# Antibody edits against an FmdB zinc ribbon protein

The binder covers a surface of short strands rich in basic and hydrophobic side chains, along with nearby cysteine-bearing loops. The target is the bacterial Regulatory protein FmdB Zinc ribbon domain-containing protein, possibly a single domain of it.

Target sequence: MKFLYKFACFDCRVAFKRRATKESNTGSTWQADSEVVHNCPNCGRRMAFLGRNFRAPKQSDKNRWQSAMLLWEAGFRYCGSGYHEDPALPESKAEAIEFIKNNLSHTQRIASGSCWEKYI

Starting antibody Fv: VH: QITLKESGPTLVKPTQTLTLTCTVSGFSLTFYAVNWIRQPPGKALEWLGVIYGNGSKLYNAAFMSRLTITKDNSKNQVVLTMNNMDPVDTATYYCARVKVKDEVAVLAYWGQGTLVTVSS VL: DIQMTQSPSSLSASVGDRVTITCKASQDIYGFLAWYQQKPGKAPKLLIYDASTRATGVPDRFSGSGYGTDFTFTISSLQPEDIATYFCQQLLSLYLTFGQGTKLEIK

Predicted complex (target, then binder):
């Protein structure tokens, strides 16, 4: 089974579907990071791995994009088969800030956050 | 309205250096990449290279030894320089930009092209 | 890089005919394929992206299908204005590659 994953350029507020593993059929719905680097075709900057289930907001929707960026920085990924008891990831900046503080043990928080400590 | 337009000499002698300019309007070169693509008469399109919004570049390996792409963001100009021209380099030269549609990057914006003939 | 092999290289057909062009990728590109129309002396025009999605304003006689490595472009009923060269492009890699093109002529 070959998975396509969502990579985002937060500067351009766009996302692209790409493979995230070097070998075919090695990916998981719970993948936290990419084995493959992808650069934004608009600006050339390295894109962030968001996970399979990410659905890109409209480019104009800065609030939803800021939410996605904060969650990504905090180690959240849009991953999994859809079954778990934890709450859905929020879609606004204000909700994301509060969500991160209260959900550090969340099932979808599967990556090492680079700056997540500032939310606790 | 997004436009791209190629300009430069239409005739070059073998061994000379070709310089073509792509003048853009309706978007910022600091944000969007510009691609150079050529088409020999009656033959396939060949991608030459790209310069990204951040100034980084990627060249087709077959041409990288004699190809340089530069830009001036304030003048809205992207410049292709190709050394040591040969009659096989006779082609129509295009500059083009991607548009993001449904999480893919497609070449939706093309210049009209300029025919460059390389002969004695 | 990803090689794109297109066939046939040229094709003659009558008005009203169904026309089929194929494109093969040297590796799995999923559904990341575009089809372009190029009329003589003009820049290419995007017809289809994501293997099967028509671009805005493209007539429904133009269609695409395929996934993985094998892709098909179809004109269901050829019109006189469809005289052009048609080519595919993979959309997976930033290192852009194109099919060699199919020149379509009307008998």
């Amino acid at each position: 089974m070959k998975f396509l994953y969502k990579f985002a350029c937060f500067d351009c507020r766009v996302a692209f579907k790409r493979r995230a593993t070097k070998e075919s059929n090695t990916g998981s719905t719970w993948q936290a990071d990419s084995e493959v680097v992808h650069n934004c075709p608009n600006c050339g900057r390295r894109m962030a791995f968001l996970g399979r289930n990410f659905r890109a907001p409209k480019q104009s929707d800065k609030n939803r994009w800021q939410s996605a960026m904060l969650l990504w920085e905090a180690g959240f990924r849009y991953c999994g088969s859809g079954y778990h008891e934890d709450p859905a990831l929020p879609e606004s900046k204000a909700e994301a800030i509060e969500f991160i503080k209260n959900n550090l043990s969340h099932t979808q928080r599967i990556a090492s956050g680079s700056c997540w400590e500032k939310y606790i | 309205q997004i436009t791209l337009k190629e300009s430069g000499p239409t005739l070059v002698k073998p061994t000379q250096t070709l310089t073509l300019t792509c003048t853009v309007s309706g978007f910022s070169l600091t944000f969007y990449a510009v691609n150079w693509i050529r088409q020999p008469p009656g033959k396939a399109l060949e991608w030459l290279g790209v310069i990204y919004g951040n100034g980084s570049k990627l060249y087709n390996a077959a041409f990288m030894s004699r190809l340089t792409i530069t830009k001036d963001n304030s003048k809205n100009q992207v410049v292709l320089t190709m050394n040591n021209m040969d009659p096989v380099d006779t082609a129509t030269y295009y500059c083009a930009r991607v548009k993001v549609k449904d999480e893919v990057a497609v070449l939706a914006y093309w210049g009209q092209g300029t025919l460059v003939t390389v002969s004695s | 890089d990803i090689q794109m092999t297109q066939s046939p290289s040229s094709l003659s057909a009558s008005v009203g005919d169904r026309v089929t062009i194929t494109c093969k990728a040297s590796q799995d590109i999923y559904g990341f394929l575009a089809w372009y129309q190029q009329k003589p002396g003009k820049a290419p025009k995007l017809l289809i992206y994501d293997a099967s999605t028509r671009a805005t304003g493209v007539p429904d006689r133009f269609s695409g299908s395929g996934y993985g490595t094998d892709f098909t472009f179809t004109i269901s009923s050829l019109q006189p204005e469809d005289i052009a060269t048609y080519f595919c492009q993979q959309l997976l890699s930033l290192y852009l590659t194109f099919g060699q093109g199919t020149k379509l002529e009307i008998k």

All structures and binding outcomes here come from computation, not measurement. Binder residues are marked HC (heavy chain) or LC (light chain), and unmarked residues are the target's. Numbering is sequential along each chain.

## HC F31K

Q: What does lysine do in place of HC Phe31, in CDR-H1?

A: HC F31K raises predicted affinity and becomes the current lead. Either side chain only grazes the target's Cys12, Asn42 and Cys43. Elsewhere, HC Asn54 settles against Cys43 and LC Asp28 loses its salt bridge to Lys2, leaving no clear explanation.

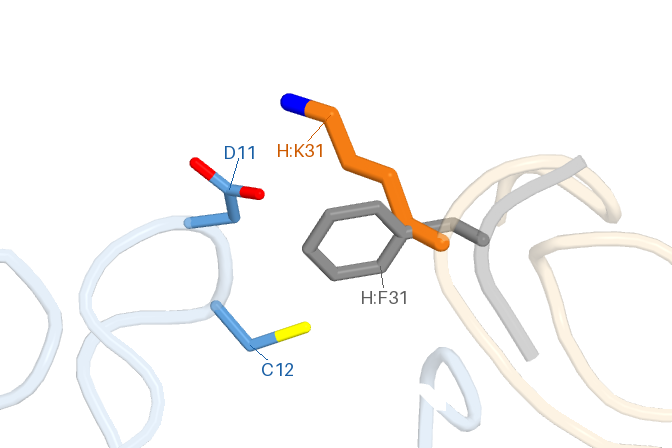
HC F31K is shown with the old side chain gray, the new one orange, and target Asp11 and Cys12 blue. These views use one predicted model apiece and draw its polar contacts as dashes; the text counts only contacts that most of the models share.

## HC E103D

Q: What if HC Glu103, in CDR-H3, is shortened to aspartate?

A: With HC E103D, computed binding goes down sharply. Aspartate still lies against Ala15, Phe16 and Lys17, but loses the salt bridge to Lys6 and the hydrogen bonds to the Lys17 and Ala56 backbones. Reach appears to matter as well as charge.

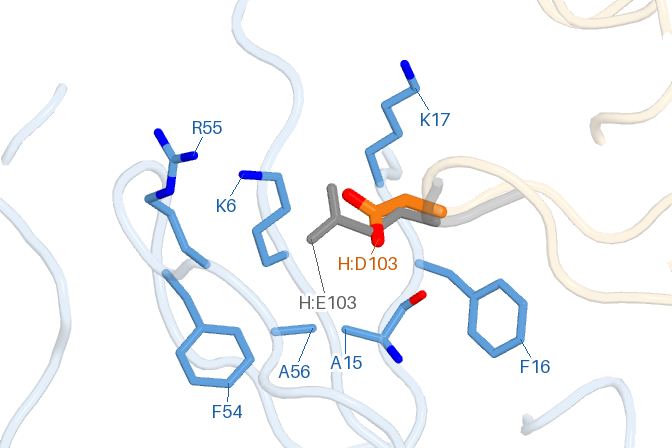
HC E103D is shown with target Lys6, Phe16, Lys17 and Ala56.

## HC Y32W

Q: How does tryptophan compare with HC Tyr32, in CDR-H1?

A: HC Y32W is a far poorer predicted binder. Both rings rest on Asn42, but HC Asn54 no longer packs against Cys43, while LC Asp28 regains Lys2. The larger ring may disturb the fit around the cysteine loop.

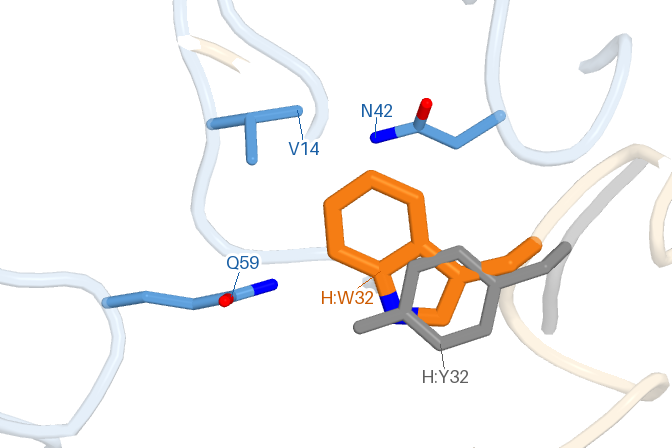
HC Y32W appears beside target Val14, Asn42 and Gln59.

## LC Y30D

Q: What happens when LC Tyr30, in CDR-L1, becomes aspartate?

A: LC Y30D leaves predicted affinity about level and is not kept. Packing against Leu4 gives way to a salt bridge with Arg19, and LC Asp28 pairs with Lys2 and Arg19. The new charge pairs may simply offset the lost packing.

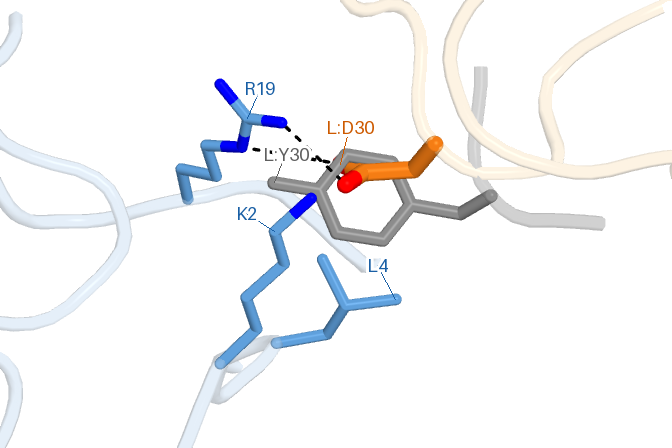
LC Y30D is drawn with target Lys2, Leu4 and Arg19.

## HC A105V

Q: How does valine fare in place of HC Ala105, in CDR-H3?

A: Computed binding hardly moves with HC A105V, so alanine stays. Valine keeps the contact with Pro41 and also reaches Phe16, apparently to little effect.

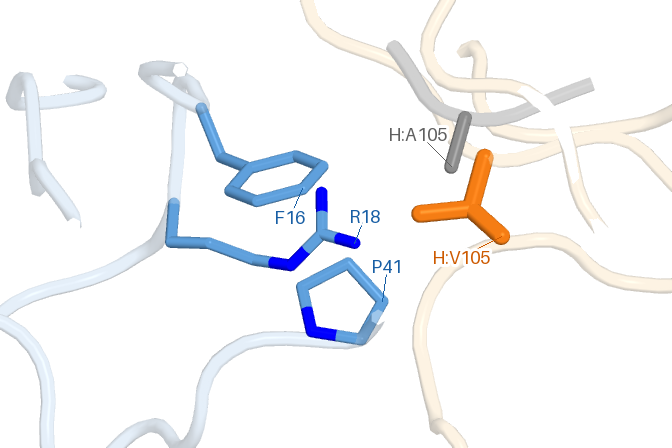
HC A105V is shown near target Phe16, Arg18 and Pro41.

## HC E103P

Q: What does proline do in place of HC Glu103?

A: HC E103P is much less likely to bind, by the model. No reliable complex emerges, so its contacts are unknown. Proline lacks both the charge that paired with Lys6 and a backbone NH, which may be needed to bond with Lys17.

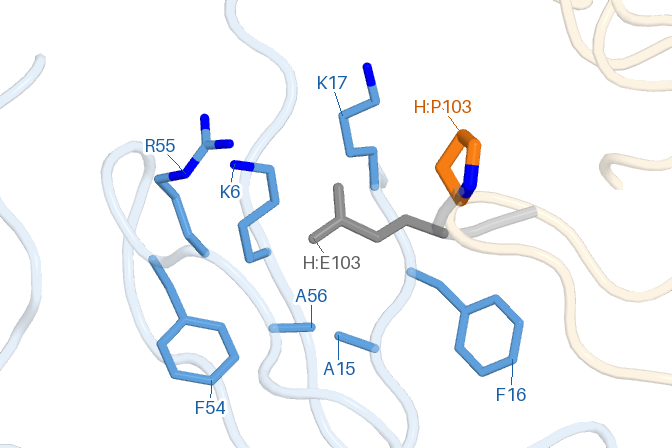
HC E103P appears with target Lys6, Phe16, Lys17 and Ala56.

## HC Y52I

Q: What if isoleucine replaces HC Tyr52, in CDR-H2?

A: HC Y52I brings a large predicted loss. Tyrosine lies across Pro41, Cys43 and Gly44, whereas the variant cannot be placed with confidence. A branched side chain probably cannot cover this loop as a flat ring does.

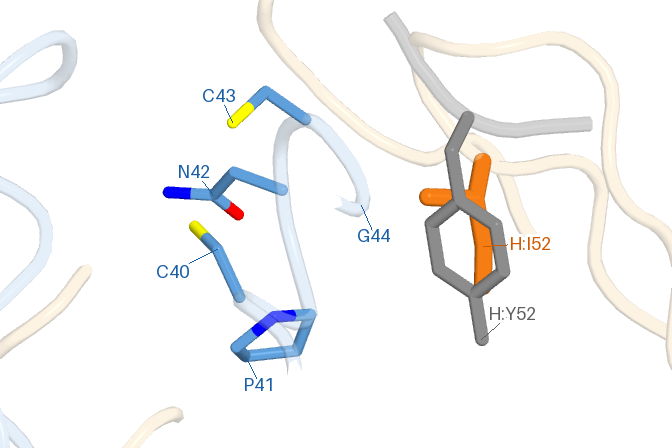
HC Y52I is drawn beside target Pro41, Cys43 and Gly44.

## HC E103K

Q: What follows from reversing the charge of HC Glu103?

A: Predicted affinity falls steeply with HC E103K, and the bound arrangement is uncertain. The new lysine would likely repel Lys6, glutamate's partner. Together with aspartate and proline, it suggests that this site needs glutamate's particular length and charge.

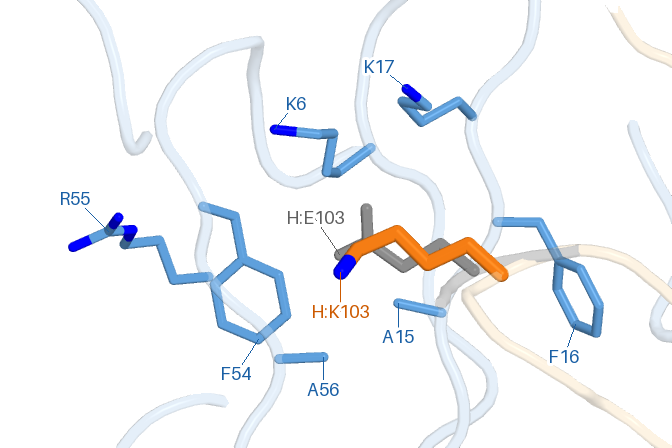
HC E103K is shown with target Lys6, Phe16, Lys17 and Ala56.

## HC K101L

Q: How does leucine compare with HC Lys101, in CDR-H3?

A: HC K101L is a better predicted binder, and the edit joins HC F31K in the current lead. Neither residue touches the target consistently, so contacts do not explain it. Shedding a positive charge may help against a basic surface.

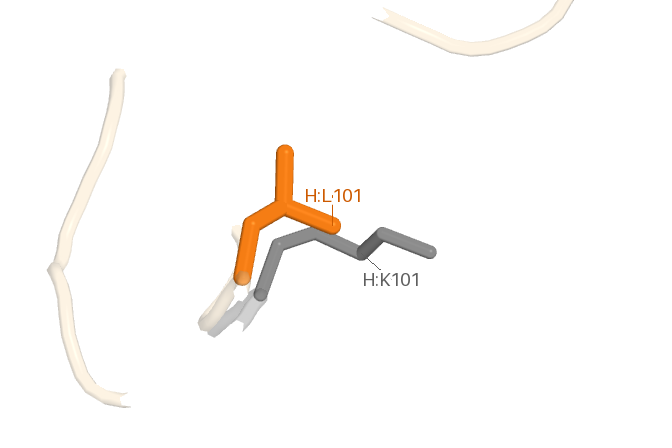
HC K101L is shown with no target residue near enough to draw.

## HC Y32V

Q: What if HC Tyr32 shrinks to valine?

A: Computed binding goes down with HC Y32V. In the current lead, tyrosine rests on Asn42 and hydrogen-bonds to Gln59, while valine merely brushes Asn42. Since tryptophan also loses ground, tyrosine's shape seems to count for more than bulk.

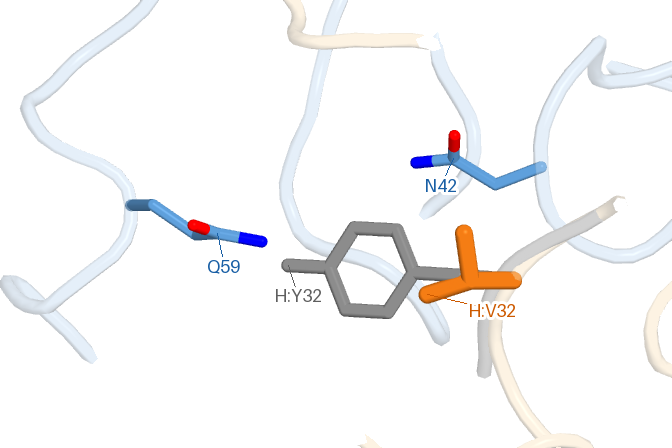
HC Y32V appears beside target Asn42 and Gln59.

## LC Y30D

Q: How does aspartate at LC Tyr30 fare with HC Leu101 in place?

A: LC Y30D again makes little predicted difference and is left out. It trades Leu4 packing for a salt bridge to Arg19, which LC Asp28 also engages. HC Val104 meets Lys17, but HC Lys31 nears the like-charged Arg13 and HC Glu103 loses its bond to Ala56. These shifts may cancel.

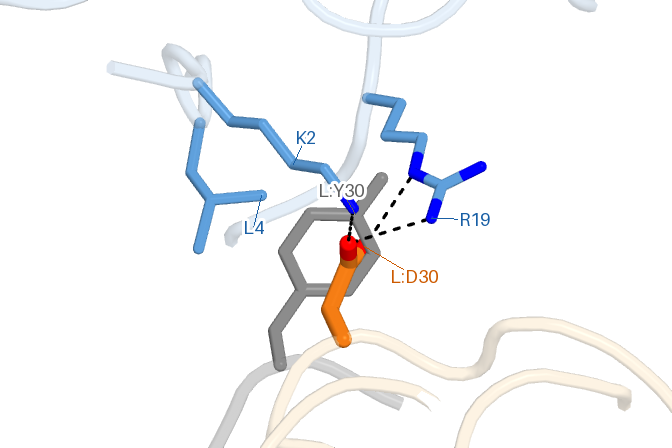
LC Y30D is shown near target Lys2, Leu4 and Arg19.

## HC G53L

Q: What happens when HC Gly53, in CDR-H2, becomes leucine?

A: By the model, HC G53L is far less likely to bind. Glycine forms a backbone hydrogen bond with Asn42, and the variant yields no dependable pose. So close an approach probably leaves no room for leucine.

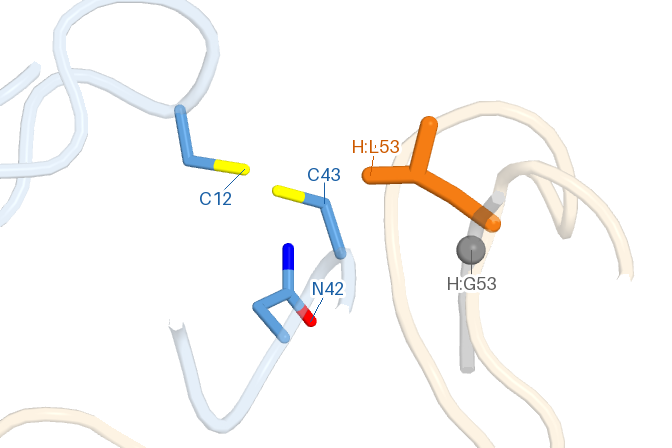
HC G53L is drawn with target Cys12, Asn42 and Cys43.

## LC L92D

Q: What does aspartate do in place of LC Leu92, in CDR-L3?

A: LC L92D gives a predicted gain and enters the current lead. Leucine has no lasting contact, whereas aspartate forms a salt bridge with Arg19 and a backbone hydrogen bond to Arg18. LC Asp28 also engages Lys2 and Arg19, and HC Val104 meets Lys17, though HC Glu103 releases Ala56. An acid here seems to suit the basic patch without sacrificing packing.

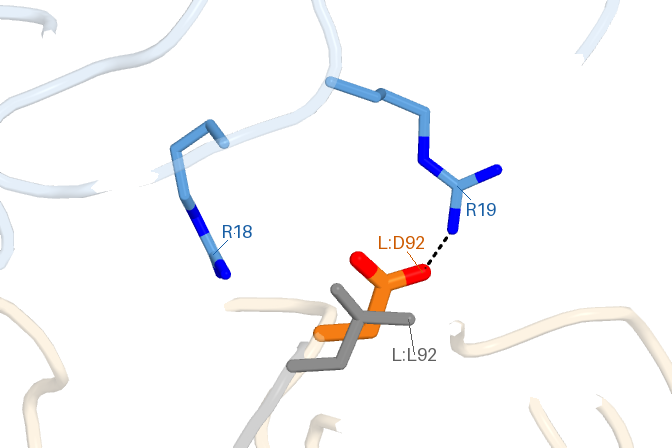
LC L92D appears beside target Arg18 and Arg19.

## HC A105M

Q: What if HC Ala105 grows to methionine?

A: Predicted affinity holds about steady with HC A105M, which is not kept. Methionine sits on Pro41 as alanine does, while HC Glu103 regains its Ala56 bond and loses packing against Lys17. As with valine, extra bulk appears merely tolerated.

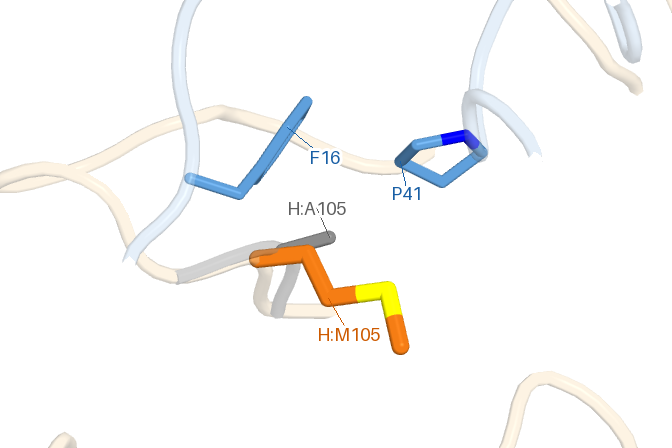
HC A105M is shown with target Phe16 and Pro41.

## LC I29K

Q: How does lysine compare with LC Ile29, in CDR-L1?

A: LC I29K is a poorer predicted binder. Isoleucine only skims Arg19, and lysine puts a positive charge near it, suggesting repulsion. HC Val104, LC Tyr67 and LC Leu91 lose their contacts with Lys17, Lys2 and Arg18, respectively, although CDR-H3 picks up contacts at Ala56 and Phe16.

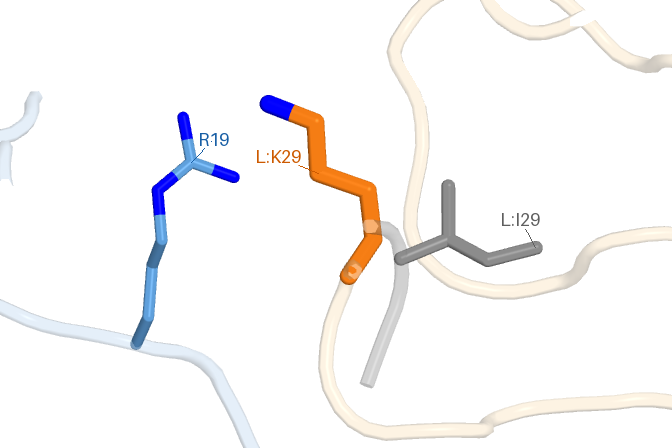
LC I29K is drawn beside target Arg19.

## HC S56L

Q: What if leucine replaces HC Ser56, in CDR-H2?

A: Predicted affinity falls with HC S56L. Both residues make only glancing contact with Gly44. HC Asn54 loses its packing there, which may outweigh a new contact between HC Ala105 and Phe16.

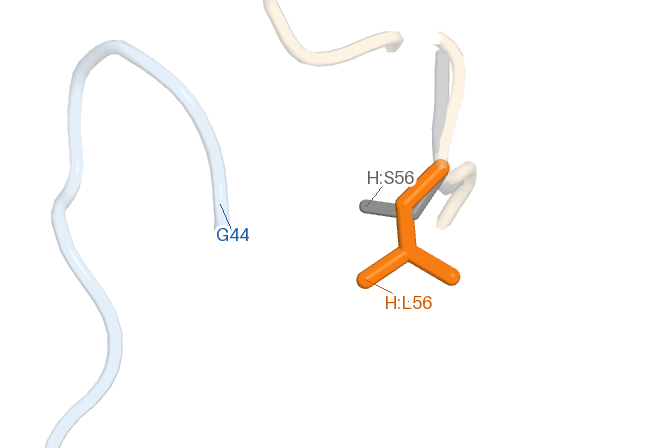
HC S56L appears near target Gly44.

## LC D50E

Q: What comes of lengthening LC Asp50, in CDR-L2, to glutamate?

A: LC D50E leaves computed binding essentially unchanged, and the current lead stands. Either acid forms a salt bridge with Lys17. HC Asp102 gains a backbone hydrogen bond to that lysine as HC Val104 leaves it, and HC Ala105 reaches Phe16.

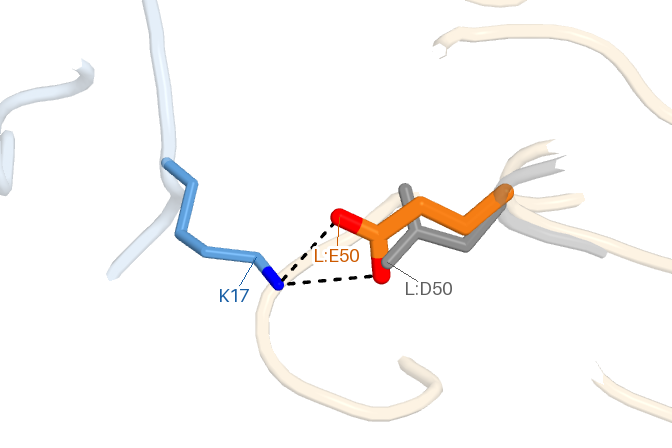
LC D50E is shown with target Lys17.

## The design with HC F31K, HC K101L and LC L92D

The best variant in the series carries these edits and is a far better predicted binder than the start, with a confidently modelled interface.

Final sequence: VH: QITLKESGPTLVKPTQTLTLTCTVSGFSLTKYAVNWIRQPPGKALEWLGVIYGNGSKLYNAAFMSRLTITKDNSKNQVVLTMNNMDPVDTATYYCARVKVLDEVAVLAYWGQGTLVTVSS VL: DIQMTQSPSSLSASVGDRVTITCKASQDIYGFLAWYQQKPGKAPKLLIYDASTRATGVPDRFSGSGYGTDFTFTISSLQPEDIATYFCQQLDSLYLTFGQGTKLEIK

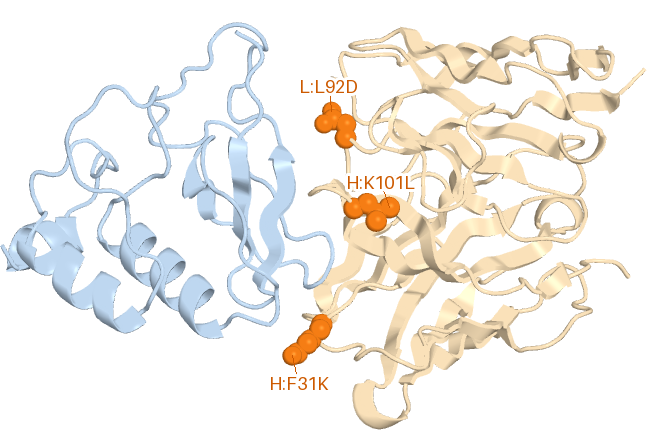
The whole complex shows the target in pale blue and the binder in pale orange, with side chains that differ from the start as orange spheres.

## What this target wants from a binder

At the target's loop from Pro41 to Gly44, the predictions favor a close fit: tyrosine rings at HC 32 and HC 52, glycine at HC 53, and backbone hydrogen bonds from HC Ala33, HC Gly53 and HC Asn54. Along the strands, they favor HC Glu103, which pairs with Lys6 while bonding to the Lys17 backbone.

The basic patch of Lys2, Lys17 and Arg19 is met by acids at LC 28, LC 50 and LC 92, while LC Tyr30 and LC Phe32 cover Leu4. The model also prefers lysine at HC 31 and leucine at HC 101, for less evident reasons. It tolerates larger hydrophobic residues at HC 105, aspartate at LC 30 and either acid at LC 50.

The predictions argue against replacing HC Glu103 or those heavy-chain tyrosines, adding bulk at HC 53 or HC 56, and placing positive charge beside the target's Arg19.